# A nanobody against a Cro/CI family regulator

The surface in question is mostly helical, with adjoining loops, and mixes charged and polar side chains with hydrophobic ones. It belongs to a Cro/CI family transcriptional regulator from Gammaproteobacteria.

Target sequence: MNDIQRAIHIIGTNRLAKACRVKHPSVNKWGKAGRLPRTEWTGETRYAEVIEQLSEGRVTVKELLRLPHRPPR

Starting nanobody: EVQLVESGGGVVQPGGSLRLSCVASRITVGESLMAWYRQTPGNQRDWLATIDSDGRLSYADSVKGRFTVSRDNAKNTVYLQMNSLRPEDTALYYCRDVPSGYWGQGTLVTVSS

Structure prediction before any mutation:
Amino acid sequence: MNDIQRAIHIIGTNRLAKACRVKHPSVNKWGKAGRLPRTEWTGETRYAEVIEQLSEGRVTVKELLRLPHRPPR
Amino acid sequence: EVQLVESGGGVVQPGGSLRLSCVASRITVGESLMAWYRQTPGNQRDWLATIDSDGRLSYADSVKGRFTVSRDNAKNTVYLQMNSLRPEDTALYYCRDVPSGYWGQGTLVTVSS
């Protein structure tokens, strides 16, 4: 289970989507990809912070953003 | 643009209480994820408490049981009630609209033994 899937398990898809102001498919896409969108690294969005706060620190910004590039698989 | 103005900071003795206020403009606090942070010199800002649009509350372990976040939607204001204050609670306290990333200017709380 990747960090985003763990976040979704703790928070819930609906609650996370609402707090991030996105639709459910976006949250599911993050979980499947195992990473947040590029906008998190450009600073345009703050989904990692929302996750950290709603999970009460059980999933952290540092964990979610530690590897902006994923190896090919 | 979102504007957030914190107030209510001051000097208090250990064991005392303060209530911080954060008045927002250009957002509706009851429809957003609002949070309180604090920062000591040379350190990153520490998350303390959050209230979401459904009114669900979350707290960092360091303040759970001592701090209470609330809001007044009619005044577009978020509050942080701080009880049982300790010298280590001395910090600059910030309100944040988390989805937009906007911060207030901060209000200083000093807990002096």

Residues are numbered sequentially, not by an antibody scheme. Every structure here is modelled, and every statement about binding is a prediction drawn from those models. Each candidate makes substitutions in the best nanobody so far, the incumbent, and is compared with it. The starting design has no reliable pose on the target.

## L33Q/R96T

What if CDR1 trades a leucine for glutamine while CDR3 gives up a positive charge? Neither old residue has a known contact. Predicted affinity is lower, and with the pose still uncertain, contacts cannot say why.

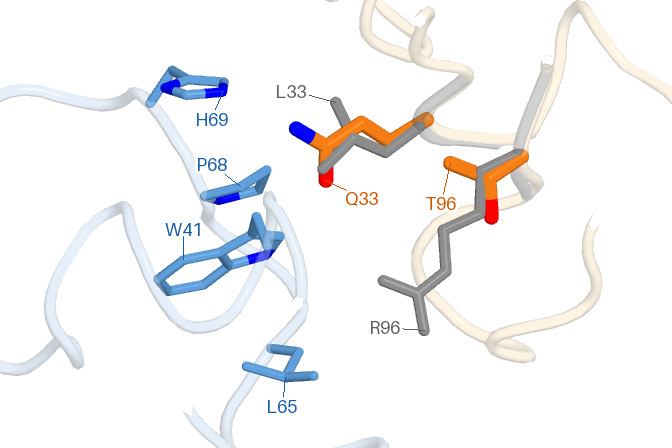
L33Q/R96T near target W41, L65, P68 and H69, with old side chains gray, new ones orange and target residues blue. Throughout, dashed lines are the polar contacts of just the one model drawn; the text goes by what most predictions agree on, which may be fewer bonds.

## V98Q/P99K

Would CDR3 do better with polar side chains in place of its valine and proline? This candidate is predicted to bind worse. It finds no dependable placement either.

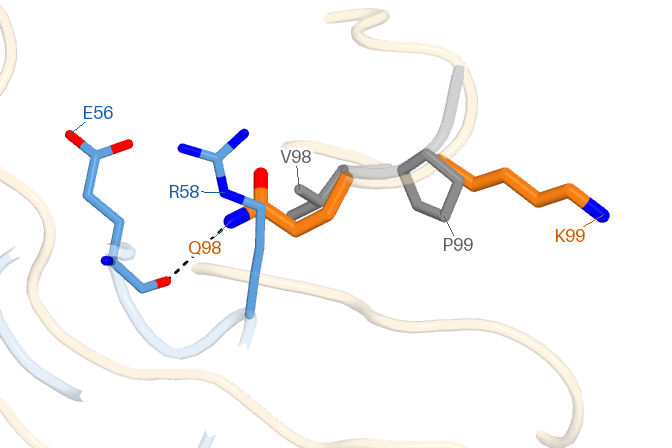
V98Q/P99K near target E56 and R58.

## R56S

What comes of shrinking a CDR2 arginine to serine? The modelled interaction gets weaker, and no trustworthy pose emerges to explain it.

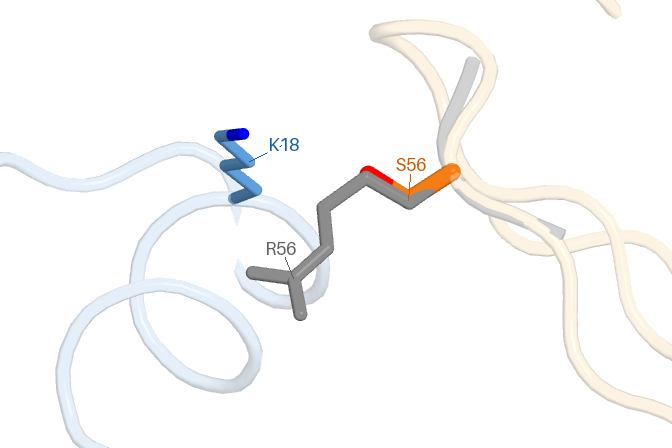
R56S near target K18.

## P99D

Can an acid usefully replace the rigid CDR3 proline? The substitution is predicted to diminish binding, and the aspartate has no identifiable partner.

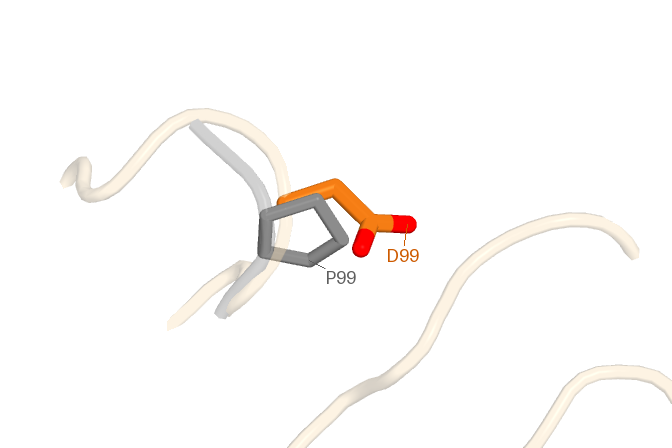
P99D, with no target residue close enough to draw.

## D52S/V98F

Suppose CDR2 loses an acid and CDR3 gains an aromatic ring: which way does it go? Predicted affinity is lower. The pose stays unresolved, and neither substitution can be singled out.

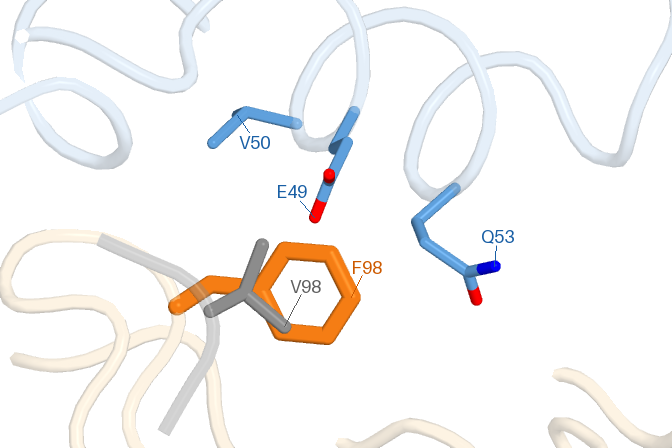
V98F near target E49, V50 and Q53.

## D52W

How about tryptophan for that same aspartate? It is predicted to bind worse, and the extra hydrophobic surface brings no settled interface.

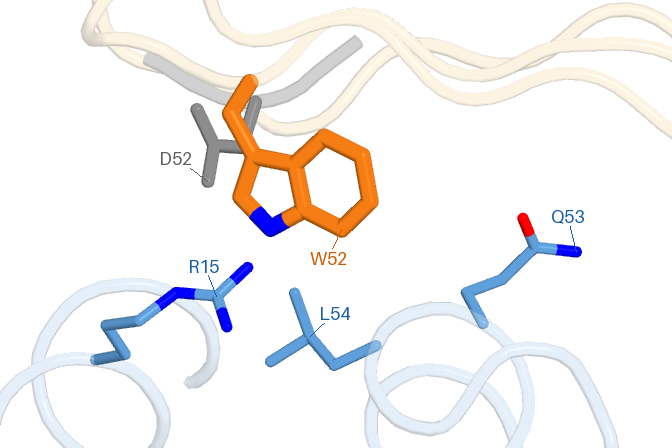
D52W near target R15, Q53 and L54.

## A35Y/R96Y

What do tyrosines offer in place of a small CDR1 alanine and a charged CDR3 arginine? The modelled interaction gets weaker, again without a pose to interpret.

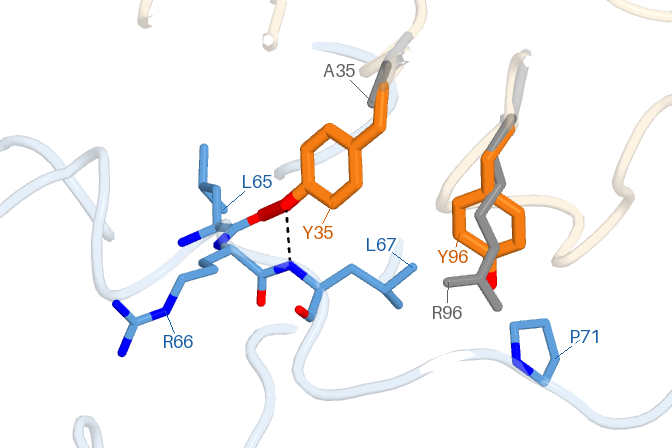
A35Y/R96Y near target L65, R66, L67 and P71.

## S53N

Does it matter if a CDR2 serine becomes a slightly larger amide? Predicted affinity is about the same, and the placement remains unclear. The starting design is still the incumbent.

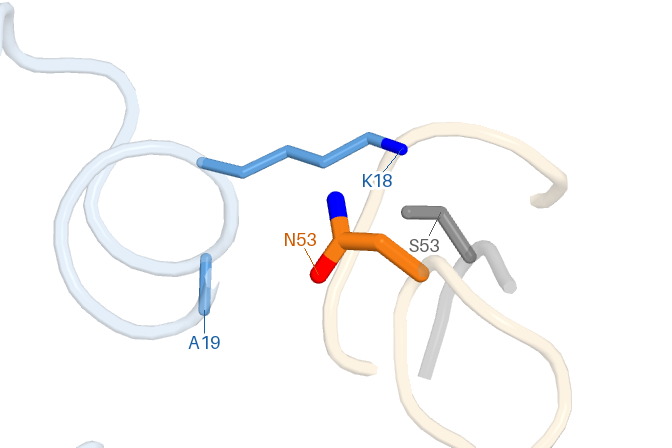
S53N near target K18 and A19.

## S53V/R56T/P99L

What happens when CDR2 takes valine and threonine, and CDR3 takes leucine? The old residues have no established contacts. Predicted affinity is far higher, and this candidate becomes the incumbent.

A credible pose appears. Binder L99 packs against target C20, R21 and Y47, and its backbone hydrogen-bonds to target R46. Binder T56 rests on target R15, while binder V53 only grazes target K18 and A19. Leucine plausibly supplies a hydrophobic anchor that proline, lysine and aspartate could not, though its share of the gain is not isolated.

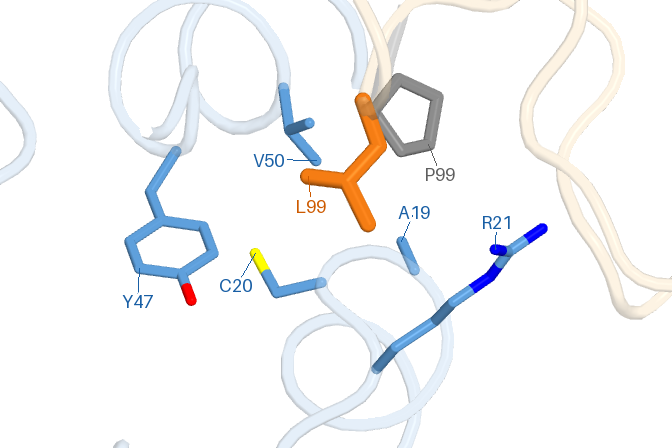
P99L with target A19, C20, R21, Y47 and V50.

## D52Q/R96N/G101E

Binder D52 forms a salt bridge with target R15 and packs on target L54. Binder R96 pairs with target E49 but sits near the like charge of target R46, which binder G101 brushes. What follows from neutralizing the first two and making the third acidic?

The candidate is predicted to bind far worse, and the pose dissolves. Losing the salt bridges probably outweighs any relief from repulsion, although the new glutamate may contribute.

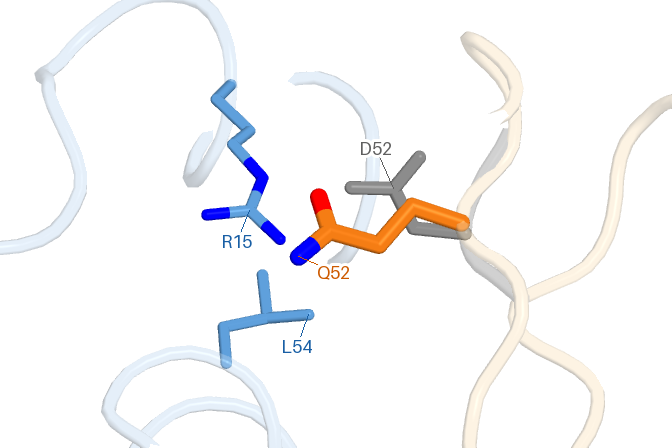
D52Q with target R15 and L54.

## L33W

Binder L33, in CDR1, packs on target V50 and L54. How does a larger hydrophobe fare? The modelled interaction gets much weaker.

Tryptophan keeps that packing, reaches target A19 and hydrogen-bonds to target Q53. Elsewhere, however, binder W47 loses its bond to target Q53, binder V98 leaves target E49, and binder L99 leaves target Y47. The ring seems to make room for itself at its neighbors' expense.

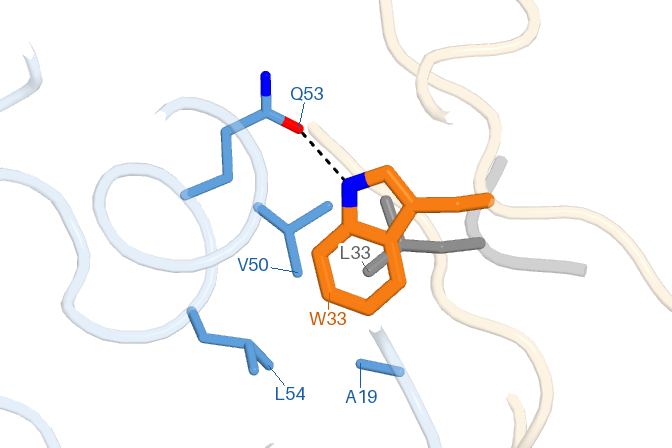
L33W with target A19, V50, Q53 and L54.

## V98G

Binder V98 lies against target E49. What if its side chain goes? This is predicted to diminish binding.

Glycine merely skims target R46. Binder L33 slips off target L54, binder L99 slips off target Y47, and binder W47 loses its bond to target Q53. A branched side chain here may brace CDR3, steadying contacts beyond its own.

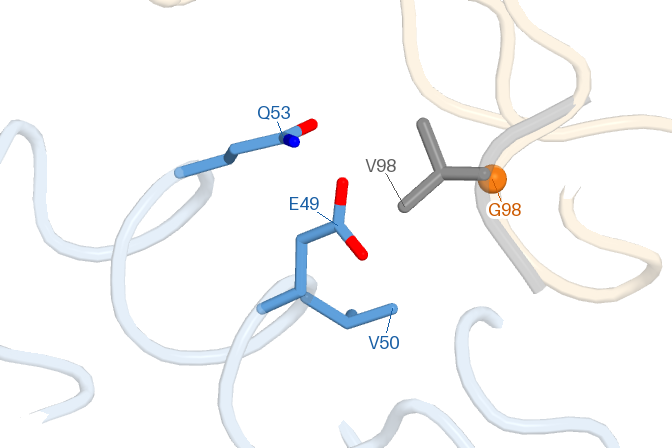
V98G with target E49, V50 and Q53.

## A35N/T50Q/V98G

Binder A35 lightly touches target Q53, binder T50 hydrogen-bonds to it, and binder V98 packs on target E49. What do two amides do alongside the glycine? Predicted affinity is far lower, and no reliable pose remains. The drop exceeds that of glycine alone, suggesting that one or both amides crowd target Q53.

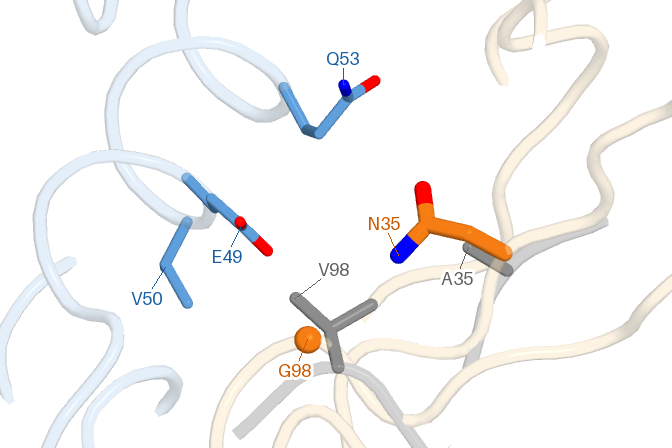
V98G and A35N with target E49, V50 and Q53.

## S58Y

Binder S58, in CDR2, touches target E56. What does an aromatic ring make of that position? The modelled interaction gets much stronger, and the candidate takes over as incumbent.

Tyrosine spreads across target Q53, L54 and E56, probably covering surface that serine cannot reach. Target R15 gains a salt bridge from binder D54 and a hydrogen bond from binder T56, but loses its bridge to binder D52. Binder L33 also lets go of target L54, and binder V98 of target E49. Lost contacts alone are evidently no verdict.

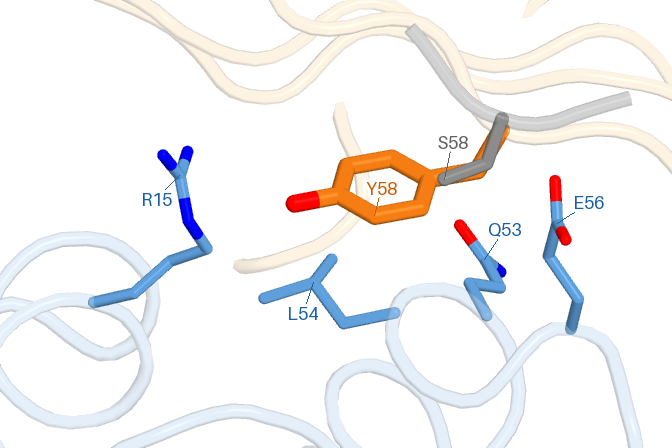
S58Y with target R15, Q53, L54 and E56.

## V53S/Y58S/L99P

Binder V53 has no steady contact, binder Y58 covers target Q53, L54 and E56, and binder L99 meets target C20, R21 and R46. What if all three revert? The result is predicted to bind far worse, with no dependable pose. Only R56T remains, so it is insufficient alone; the missing tyrosine and leucine packing likely explains the fall.

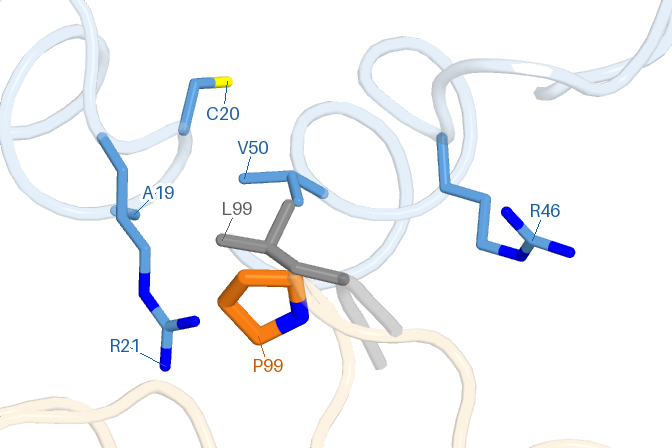
L99P with target A19, C20, R21, R46 and V50.

## V98T/S100A

Binder V98 and S100 both hydrogen-bond to target R46 through their backbones. What happens when the first gains a hydroxyl and the second loses one? The pair is predicted to boost binding, giving a new incumbent.

Binder T98 packs on target E49 and Q53 and hydrogen-bonds to the latter, while binder A100 keeps its backbone bond. Binder L33 regains target L54, binder D52 recovers its bridge to target R15, and binder T50 packs on target Q53. Threonine offers valine's shape with a polar group, which plausibly suits these neighbors, but alanine may share the credit.

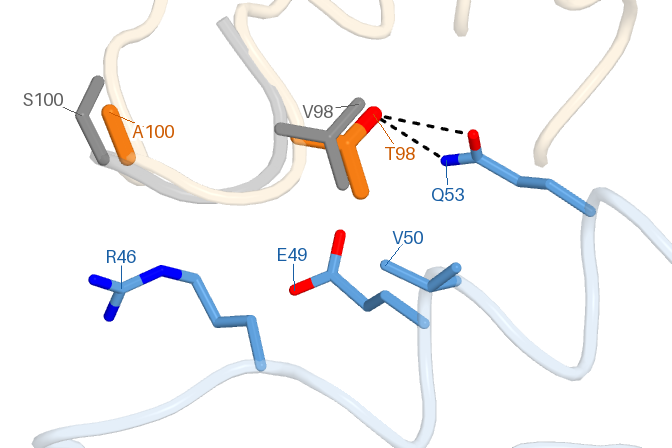
V98T/S100A with target R46, E49, V50 and Q53.

## T98N/A100W

Binder T98 engages target E49 and Q53, and the backbone of binder A100 holds target R46. How do an amide and a bulky ring compare? Predicted affinity is much lower, and the pose becomes uncertain. Lost branching, added bulk or both could be responsible.

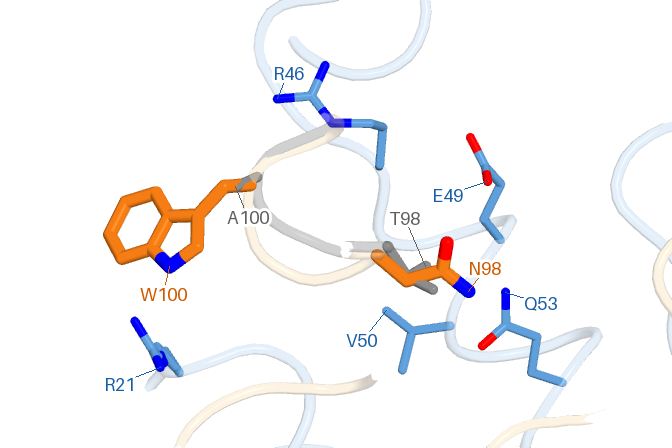
T98N/A100W with target R21, R46, E49, V50 and Q53.

## T50N

Binder T50 both packs on target Q53 and hydrogen-bonds to it. What changes with asparagine? The modelled interaction gets weaker.

The packing survives, but the hydrogen bond goes, and binder Y58 loses touch with target Q53. New packing by binder R96 on target E49, and by binder T98 and L99 on target V50, does not compensate. Threonine's short hydroxyl apparently fits better than an amide.

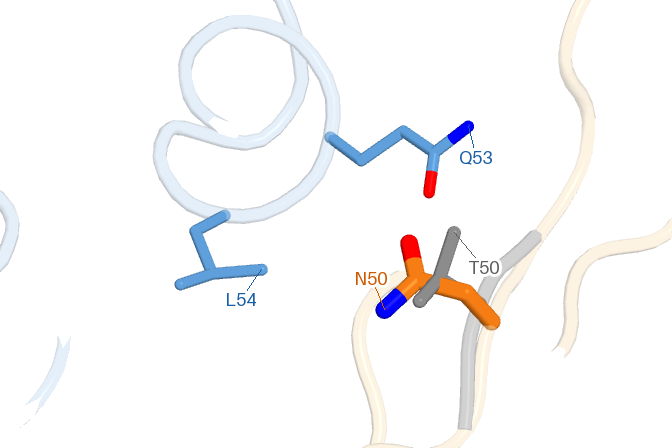
T50N with target Q53 and L54.

## What this target wants

The best design carries S53V/R56T/S58Y/V98T/P99L/S100A. It has a confidently modelled interface and is predicted to bind far better than the start.

Final nanobody: EVQLVESGGGVVQPGGSLRLSCVASRITVGESLMAWYRQTPGNQRDWLATIDVDGTLYYADSVKGRFTVSRDNAKNTVYLQMNSLRPEDTALYYCRDTLAGYWGQGTLVTVSS

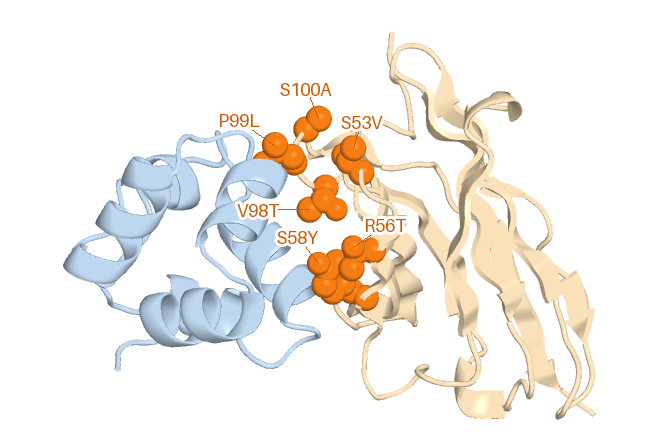
The whole final complex, with the target pale blue, the binder pale orange and side chains that differ from the start as orange spheres.

The predictions favor tyrosine at binder position 58, lying over target Q53, L54 and E56, the clearest single gain. They also favor leucine at binder 99 against target C20, R21 and Y47, and a modest hydrophobe at binder 33 against target V50 and L54.

Around this packing, the models favor matched polar groups. Binder T50 and T98 hydrogen-bond to target Q53. Binder D52 and D54 pair with target R15, helped by hydrogen bonds from binder T56 and Y58. Binder R96 pairs with target E49, and the backbone at binder 99 and 100 holds target R46. The nanobody framework joins in, though it is never varied: its Y37 bonds to target E49 and Q53, its W47 packs on target Q53 and E56, and its K64 pairs with target E56.

The predictions disfavor tryptophan at binder 33, glycine at 98 and an amide at 50. With less certainty, since those substitutions come in groups, they also argue against removing the charges at binder 52 and 96, restoring proline at 99 or adding bulk at 100.